Reshaping a minibinder against coronafacic acid synthetase

The starting design is a helical, 94-residue minibinder set against bacterial coronafacic acid synthetase, possibly just one domain of it. All structures and binding changes here come from computer predictions, with nothing measured in the lab.

Target sequence: MTMQSDKQSVIERIKKIVATQLDVDIPIDQIGNEDGFLSAIGVDSIGFIELRYQCEAEFDIKVKDEDFTPKNFLNCETLSAFILGKKETSKI

Starting binder: SYSEEEVEAKDRELRERLSEEGIAYFDFFNAGIEALKKIGSPEAKEHLEEVEKAKEEIVFGNLPEEEALKLLKGFFPILQEAFRLLTEEVRKRQ

Co-folded model of the target and the binder:
């Protein structure tokens, strides 16, 4: 599987979390990769915390407080890049 | 004091001037205010007063993007604490 395929797979899984578990009213196929979770998609503060924990469970990673940052959790594009980086270091 | 409609209009105007980094910090800032309101403790109310005053300064001050971003980043530690406190509240409800 290529790096681009891995990233697309991670993005799809993030979108499923967002559409099904964060109490937002947006169909999964309407979520753009660069749509901000908090602004464009409308995830609220409790949903934002839940996104952190659902990503830990889904991807088997630890999101430290220092990693729970505006940039890492801005949109699907930035979050998938963070997750892939974590998975690469945890495999080694 | 400013009406909710006035704040929302200025919020949109500021977002149009912000870089991607600025938008990330501003979104987090607004979500942090929401978090403080949900916590409602005396500590959270003190932080909320400070952050809401800062929001008025940031959105109504007609600041260049660079200055707005500097202020947003300056409040980041308070808002990290807000999310930590809200996380504890959510876990207690579990």
């Amino acid at each position: 599987m290529t790096m681009q395929s891995d990233k697309q797979s991670v993005i799809e899984r993030i979108k499923k979390i967002v559409a099904t578990q964060l109490d937002v009213d947006i169909p999964i196929d309407q979520i753009g990769n660069e749509d901000g979770f908090l602004s464009a998609i409308g995830v609220d503060s409790i949903g934002f915390i839940e996104l952190r924990y659902q990503c830990e469970a889904e991807f088997d990673i630890k999101v430290k407080d220092e990693d729970f940052t505006p940039k890492n959790f801005l949109n699907c594009e930035t979050l998938s890049a963070f997750i892939l980086g974590k998975k690469e270091t945890s495999k080694i | 004091s400013y009406s909710e409609e006035e704040v929302e209009a200025k919020d949109r105007e500021l977002r149009e001037r912000l870089s991607e980094e600025g938008i990330a910090y501003f979104d987090f800032f607004n979500a942090g205010i929401e978090a403080l309101k949900k916590i409602g403790s005396p500590e959270a109310k003190e932080h909320l007063e400070e952050v809401e005053k800062a929001k008025e300064e940031i959105v109504f001050g007609n600041l260049p993007e660079e200055e707005a971003l500097k202020l947003l980043k300056g409040f980041f530690p308070i808002l990290q604490e807000a999310f930590r406190l809200l996380t504890e509240e959510v876990r207690k409800r579990q």

The binder leans on its second and fourth helices. From helix 2, Phe28 rests against the target's Phe48 and Pro70, while Lys38 forms a salt bridge with the target's Asp44. From helix 4, Phe83 covers the target's Ser45, Phe48, Ile49 and Phe68. Each step mutates the current lead, the best binder so far, and is compared with it.

What happens with proline in place of Glu20, tryptophan in place of Phe28 and valine in place of Thr87?

Prediction: The set is strongly deleterious. Tryptophan reaches further, adding the target's Phe68, Thr69 and Phe73, but Pro20 nearly loses the target's Leu74 and Val87 leaves its Tyr53. Proline may also disturb helix 2. The starting design stays.

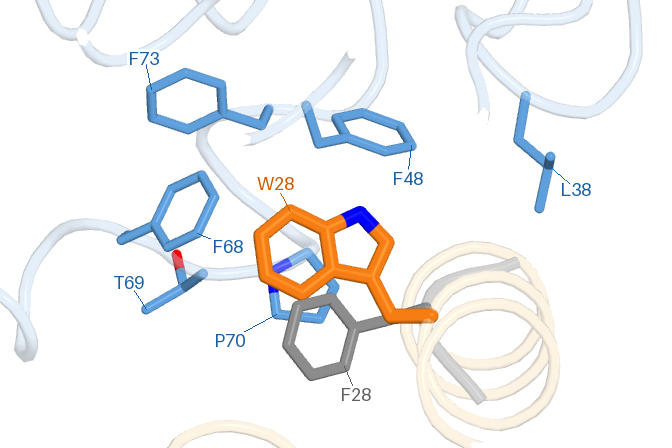
Tryptophan in place of Phe28 near the target's Phe48, Phe68 and Pro70, with the old side chain gray, the new one orange and target residues blue. In every panel, a dashed line is a polar contact in that particular model; the text counts only contacts that most of the models share.

What about alanine in place of Arg15 and glutamate in place of Arg91?

Prediction: This pair is neutral and is not kept. Position 15 gives up its hydrogen bond to the target's Ser39, while Glu91 gains one to the target's Tyr53, possibly an even trade.

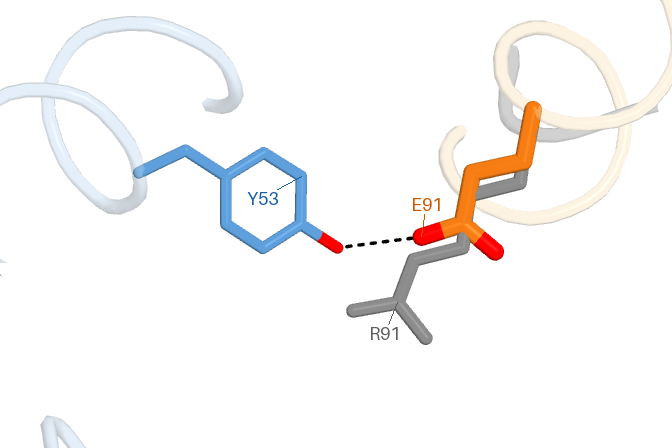
Glutamate in place of Arg91, with the target's Tyr53.

How does the binder take leucine in place of Lys38, arginine in place of Phe83 and phenylalanine in place of Leu86?

Prediction: The effect is strongly deleterious, and the binder can no longer be placed reliably. Leucine cannot form the salt bridge to the target's Asp44, and arginine brings charge where a ring met a largely nonpolar patch. Either could be costly.

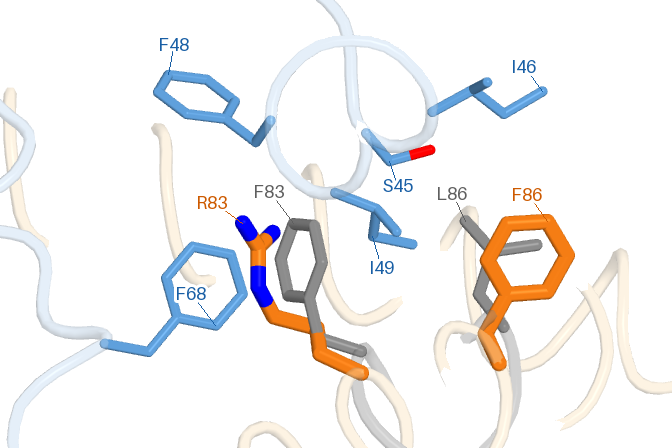
Arginine in place of Phe83 and phenylalanine in place of Leu86, with the target's Ser45, Ile49 and Phe68.

What comes of arginine in place of Glu20 and methionine in place of Leu86?

Prediction: Together they are deleterious. Arg20 only grazes the target's Leu74, where glutamate packed. Met86 keeps the target's Ile49 but swaps Ser45 for Ile46, and the binder's Lys38 loses its hydrogen bond to that serine.

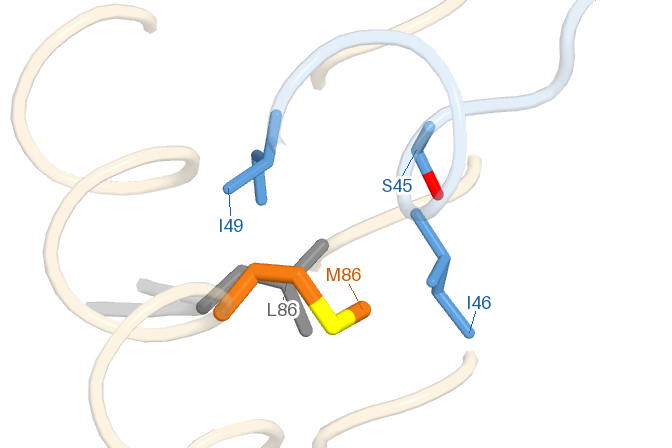
Methionine in place of Leu86, with the target's Ser45, Ile46 and Ile49.

How about glutamine in place of Arg15, glutamate in place of Lys38 and methionine in place of Phe83?

Prediction: These are strongly deleterious. Positions 15 and 38 lose steady contact, with Glu38 plausibly repelled by the target's Asp44. Met83 no longer reaches the target's Phe68, and the binder's Glu34 loses its hydrogen bonds to the target's Ser45.

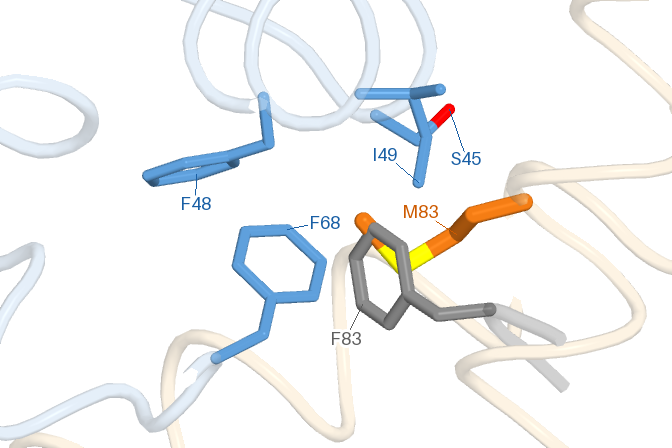
Methionine in place of Phe83, with the target's Phe48, Ile49 and Phe68.

What do valine in place of Ile23 and tyrosine in place of Phe76 do?

Prediction: They are neutral, so the lead is unchanged. Position 23 still just brushes the target's Leu74, and tyrosine sits on the target's Pro70 as phenylalanine did, suggesting room for the added hydroxyl.

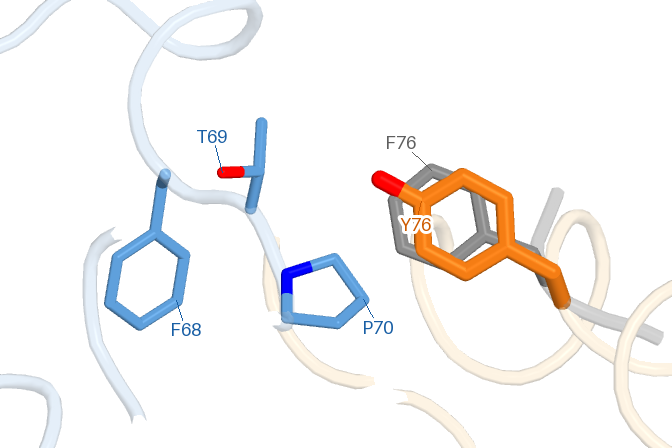
Tyrosine in place of Phe76, with the target's Thr69 and Pro70.

What follows from aspartate in place of Glu20, glycine in place of Phe28 and valine in place of Ala31?

Prediction: The trio is deleterious. Without the ring, position 28 loses the target's Phe48 and most of its contact with Pro70, while the shorter Asp20 hardly reaches the target's Leu74. Val31 picks up the target's Ser45 and Phe48, apparently too little compensation.

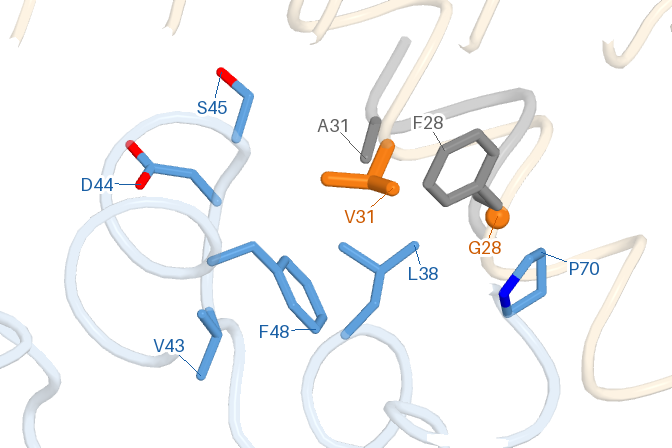
Valine in place of Ala31 and glycine in place of Phe28, with the target's Leu38, Phe48 and Pro70.

What about leucine in place of Ala24, methionine in place of Val90 and phenylalanine in place of Arg93?

Prediction: The result is strongly deleterious, with no dependable binding arrangement. Ala24 lay against the target's Pro70 and Leu74, so leucine may be too large there, though the other mutations could contribute.

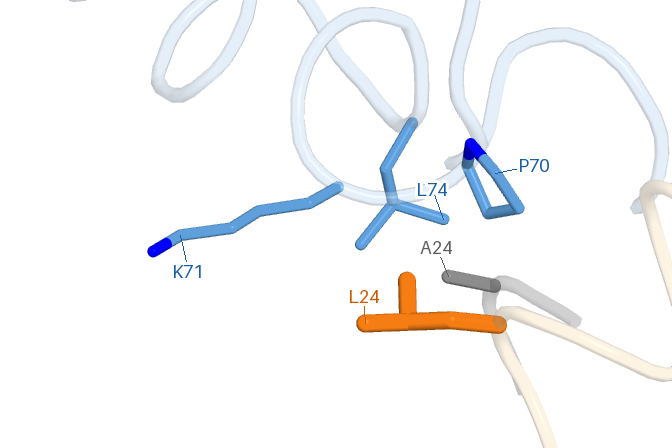
Leucine in place of Ala24, with the target's Pro70, Lys71 and Leu74.

What happens with glycine in place of Ser19 and leucine in place of Phe26?

Prediction: The pair is beneficial and becomes the current lead. Neither position, one in a loop and one in helix 2, steadily touches the target before or after. The binder's Phe76 gains the target's Thr69, while Arg15 loses its hydrogen bond to the target's Ser39. These shifts do not clearly explain the gain.

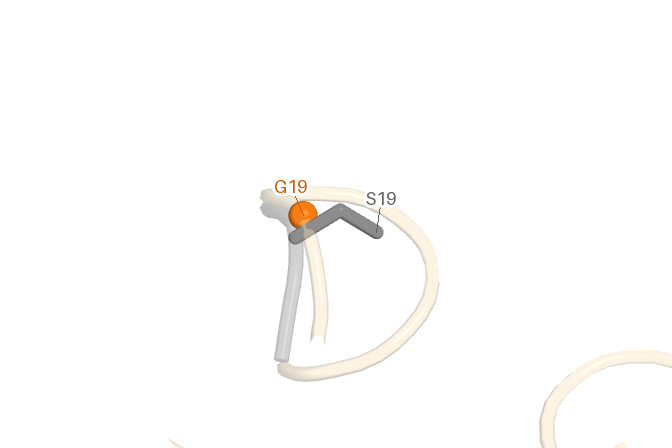
Glycine in place of Ser19, with no target residue close enough to draw.

How does this lead respond to proline in place of Tyr2 and alanine in place of Leu36?

Prediction: The combination is strongly deleterious. Neither site holds a target contact, yet the binder shifts, parting Ala24 from the target's Leu74 and breaking the hydrogen bond from Asp27 to the target's Ser39. The cause is presumably indirect.

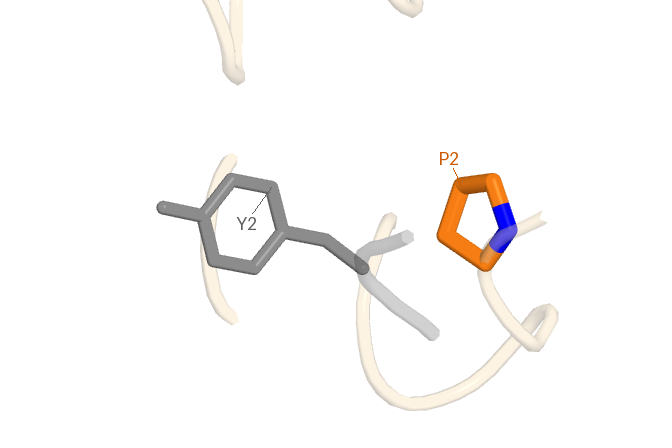
Proline in place of Tyr2, with no target residue close enough to draw.

And alanine in place of Leu36 with phenylalanine in place of both Leu72 and Leu85?

Prediction: This set is beneficial and joins the current lead. None of these positions steadily contacts the target, but the binder's Phe28 now also meets the target's Phe68 and Thr69, and the backbone of Ala35 hydrogen-bonds to the target's Ser45. Meanwhile Ala24 loosens, and Asp27 loses its hydrogen bond. Internal repacking may have reseated the helices. Since Ala36 also appeared in the previous step, it cannot explain both outcomes alone.

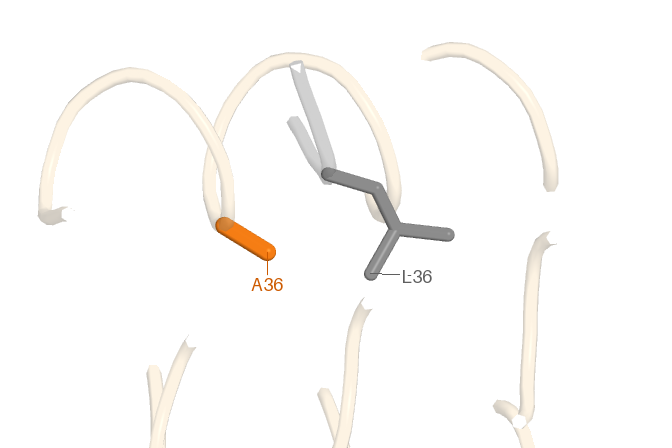
Alanine in place of Leu36, with no target residue close enough to draw.

What comes of phenylalanine in place of Ala24, tryptophan in place of Asp27 and valine in place of Leu86?

Prediction: They are strongly deleterious, leaving the binder's placement uncertain. Ala24 was skimming the target's Pro70 and Leu74, and Asp27 lay on its Leu38. Large rings there may crowd helix 2 off the surface.

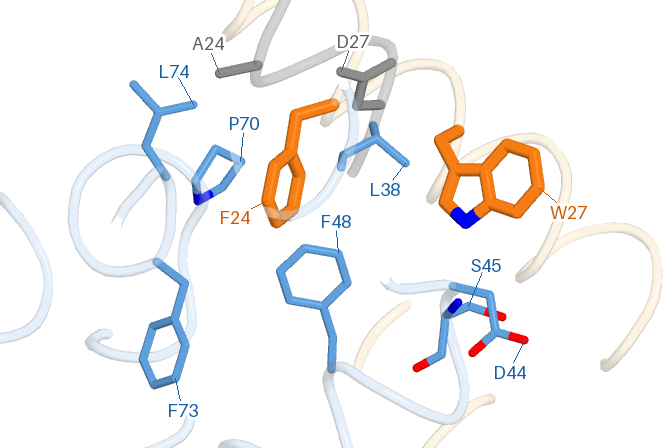
Phenylalanine in place of Ala24 and tryptophan in place of Asp27, with the target's Leu38, Pro70 and Leu74.

How about leucine in place of Tyr25, tyrosine in place of Phe28 and leucine in place of Phe83?

Prediction: The outcome is strongly deleterious. Leu25 still touches the target's Pro70, and Tyr28 keeps its contacts while adding a hydrogen bond to the backbone of the target's Thr69. Leu83 retains the target's Phe68 but loses Ile49. That loss may matter, though the contacts hardly account for so large a drop.

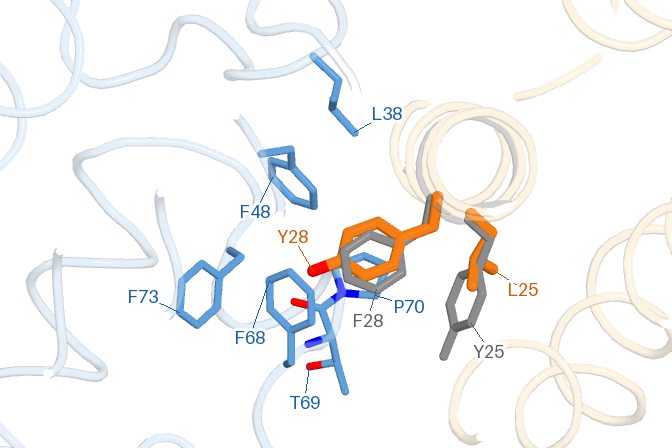
Tyrosine in place of Phe28 and leucine in place of Tyr25, with the target's Phe48, Thr69 and Pro70.

What do alanine in place of Glu34, phenylalanine in place of Ala35 and methionine in place of Lys38 do?

Prediction: These mutations are strongly deleterious. Ala34 hardly touches the target's Ser45, and Phe35 trades the backbone hydrogen bond to that serine for packing on the target's Ile49. Met38 loses the target's Asp44 and Ile46, and the binder's Arg91 loses a salt bridge to the target's Glu56. Nonpolar side chains seem a poor fit around the target's Asp44 and Ser45.

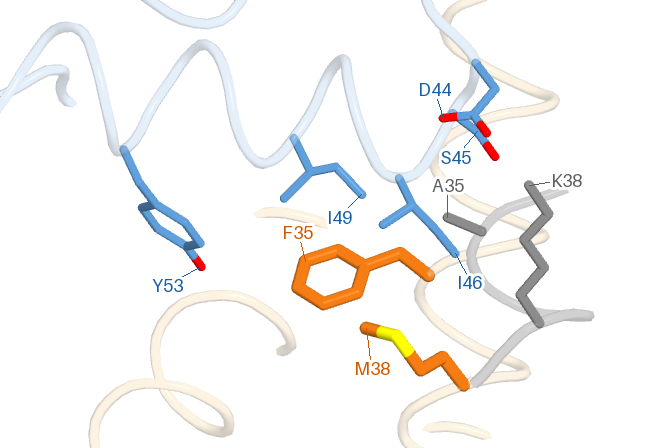
Phenylalanine in place of Ala35 and methionine in place of Lys38, with the target's Asp44, Ser45 and Ile49.

What follows from glutamine in place of Glu20, histidine in place of Tyr25 and tryptophan in place of Phe76?

Prediction: The change is deleterious. Gln20 and His25 keep the target's Leu74 and Pro70 respectively, and Trp76 adds its Phe68 to Thr69 and Pro70. The contacts offer no clear reason for the decline.

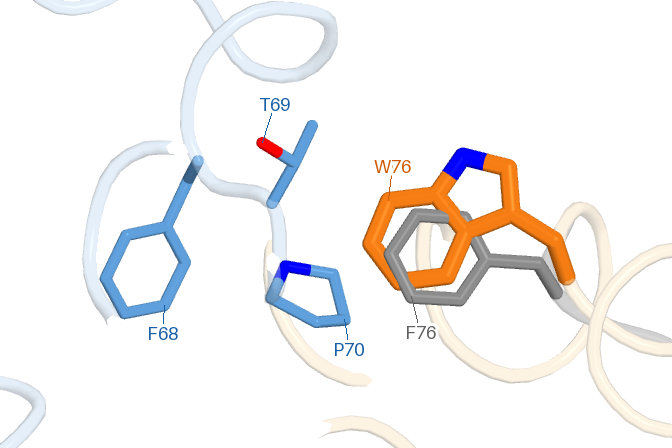
Tryptophan in place of Phe76, with the target's Phe68, Thr69 and Pro70.

What happens with alanine in place of Gly61, leucine in place of Phe72 and arginine in place of Gln80?

Prediction: The set is neutral and is not adopted. Positions 61 and 72 stay out of steady contact. Arg80 packs against the target's Asp65, replacing glutamine's hydrogen bond to that residue's backbone. Restoring Leu72 without a net loss hints that phenylalanine is not essential there.

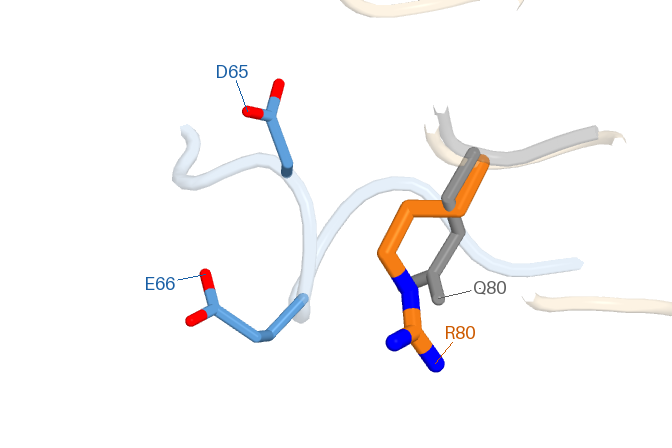
Arginine in place of Gln80, with the target's Asp65 and Glu66.

The best design overall carries Gly19, Leu26, Ala36, Phe72 and Phe85, none in steady contact with the target. Its interface is modelled with confidence, and the mutations together are predicted to be strongly beneficial relative to the start.

Final binder: SYSEEEVEAKDRELRERLGEEGIAYLDFFNAGIEAAKKIGSPEAKEHLEEVEKAKEEIVFGNLPEEEALKLFKGFFPILQEAFRFLTEEVRKRQ

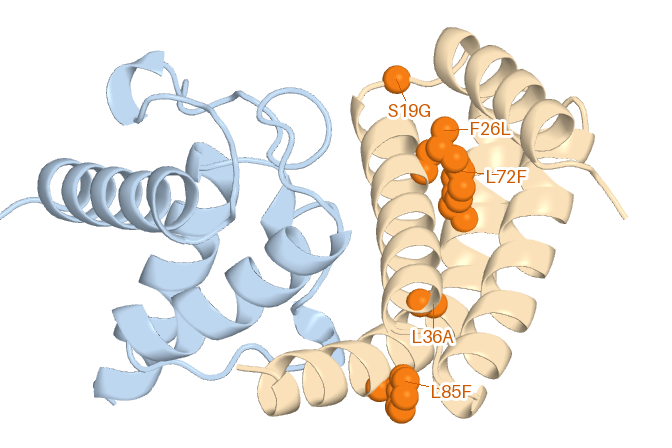
The final complex, with the target pale blue, the binder pale orange and side chains that differ from the start as orange spheres.

What does this target want? Mutations always came in groups, so lessons about single positions are inferences. The predictions favor phenylalanine at binder positions 28 and 83, covering the target's Phe48, Ile49, Phe68 and Pro70, with Tyr25 and either phenylalanine or tyrosine at 76 also against that proline. Near the target's Asp44 and Ser45, they favor a positive Lys38 alongside Glu34 and a small Ala35. At the edges, the best design sets Glu20 against the target's Leu74, and Thr87, Val90 and Arg91 along the target helix running from Ile46 to Glu56.

The predictions disfavor bulk at binder position 24, loss of the positive charge at 38 and replacement of either central phenylalanine, even when the newcomer adds contacts. The modelled gains come from keeping those interface side chains and adjusting the binder around them.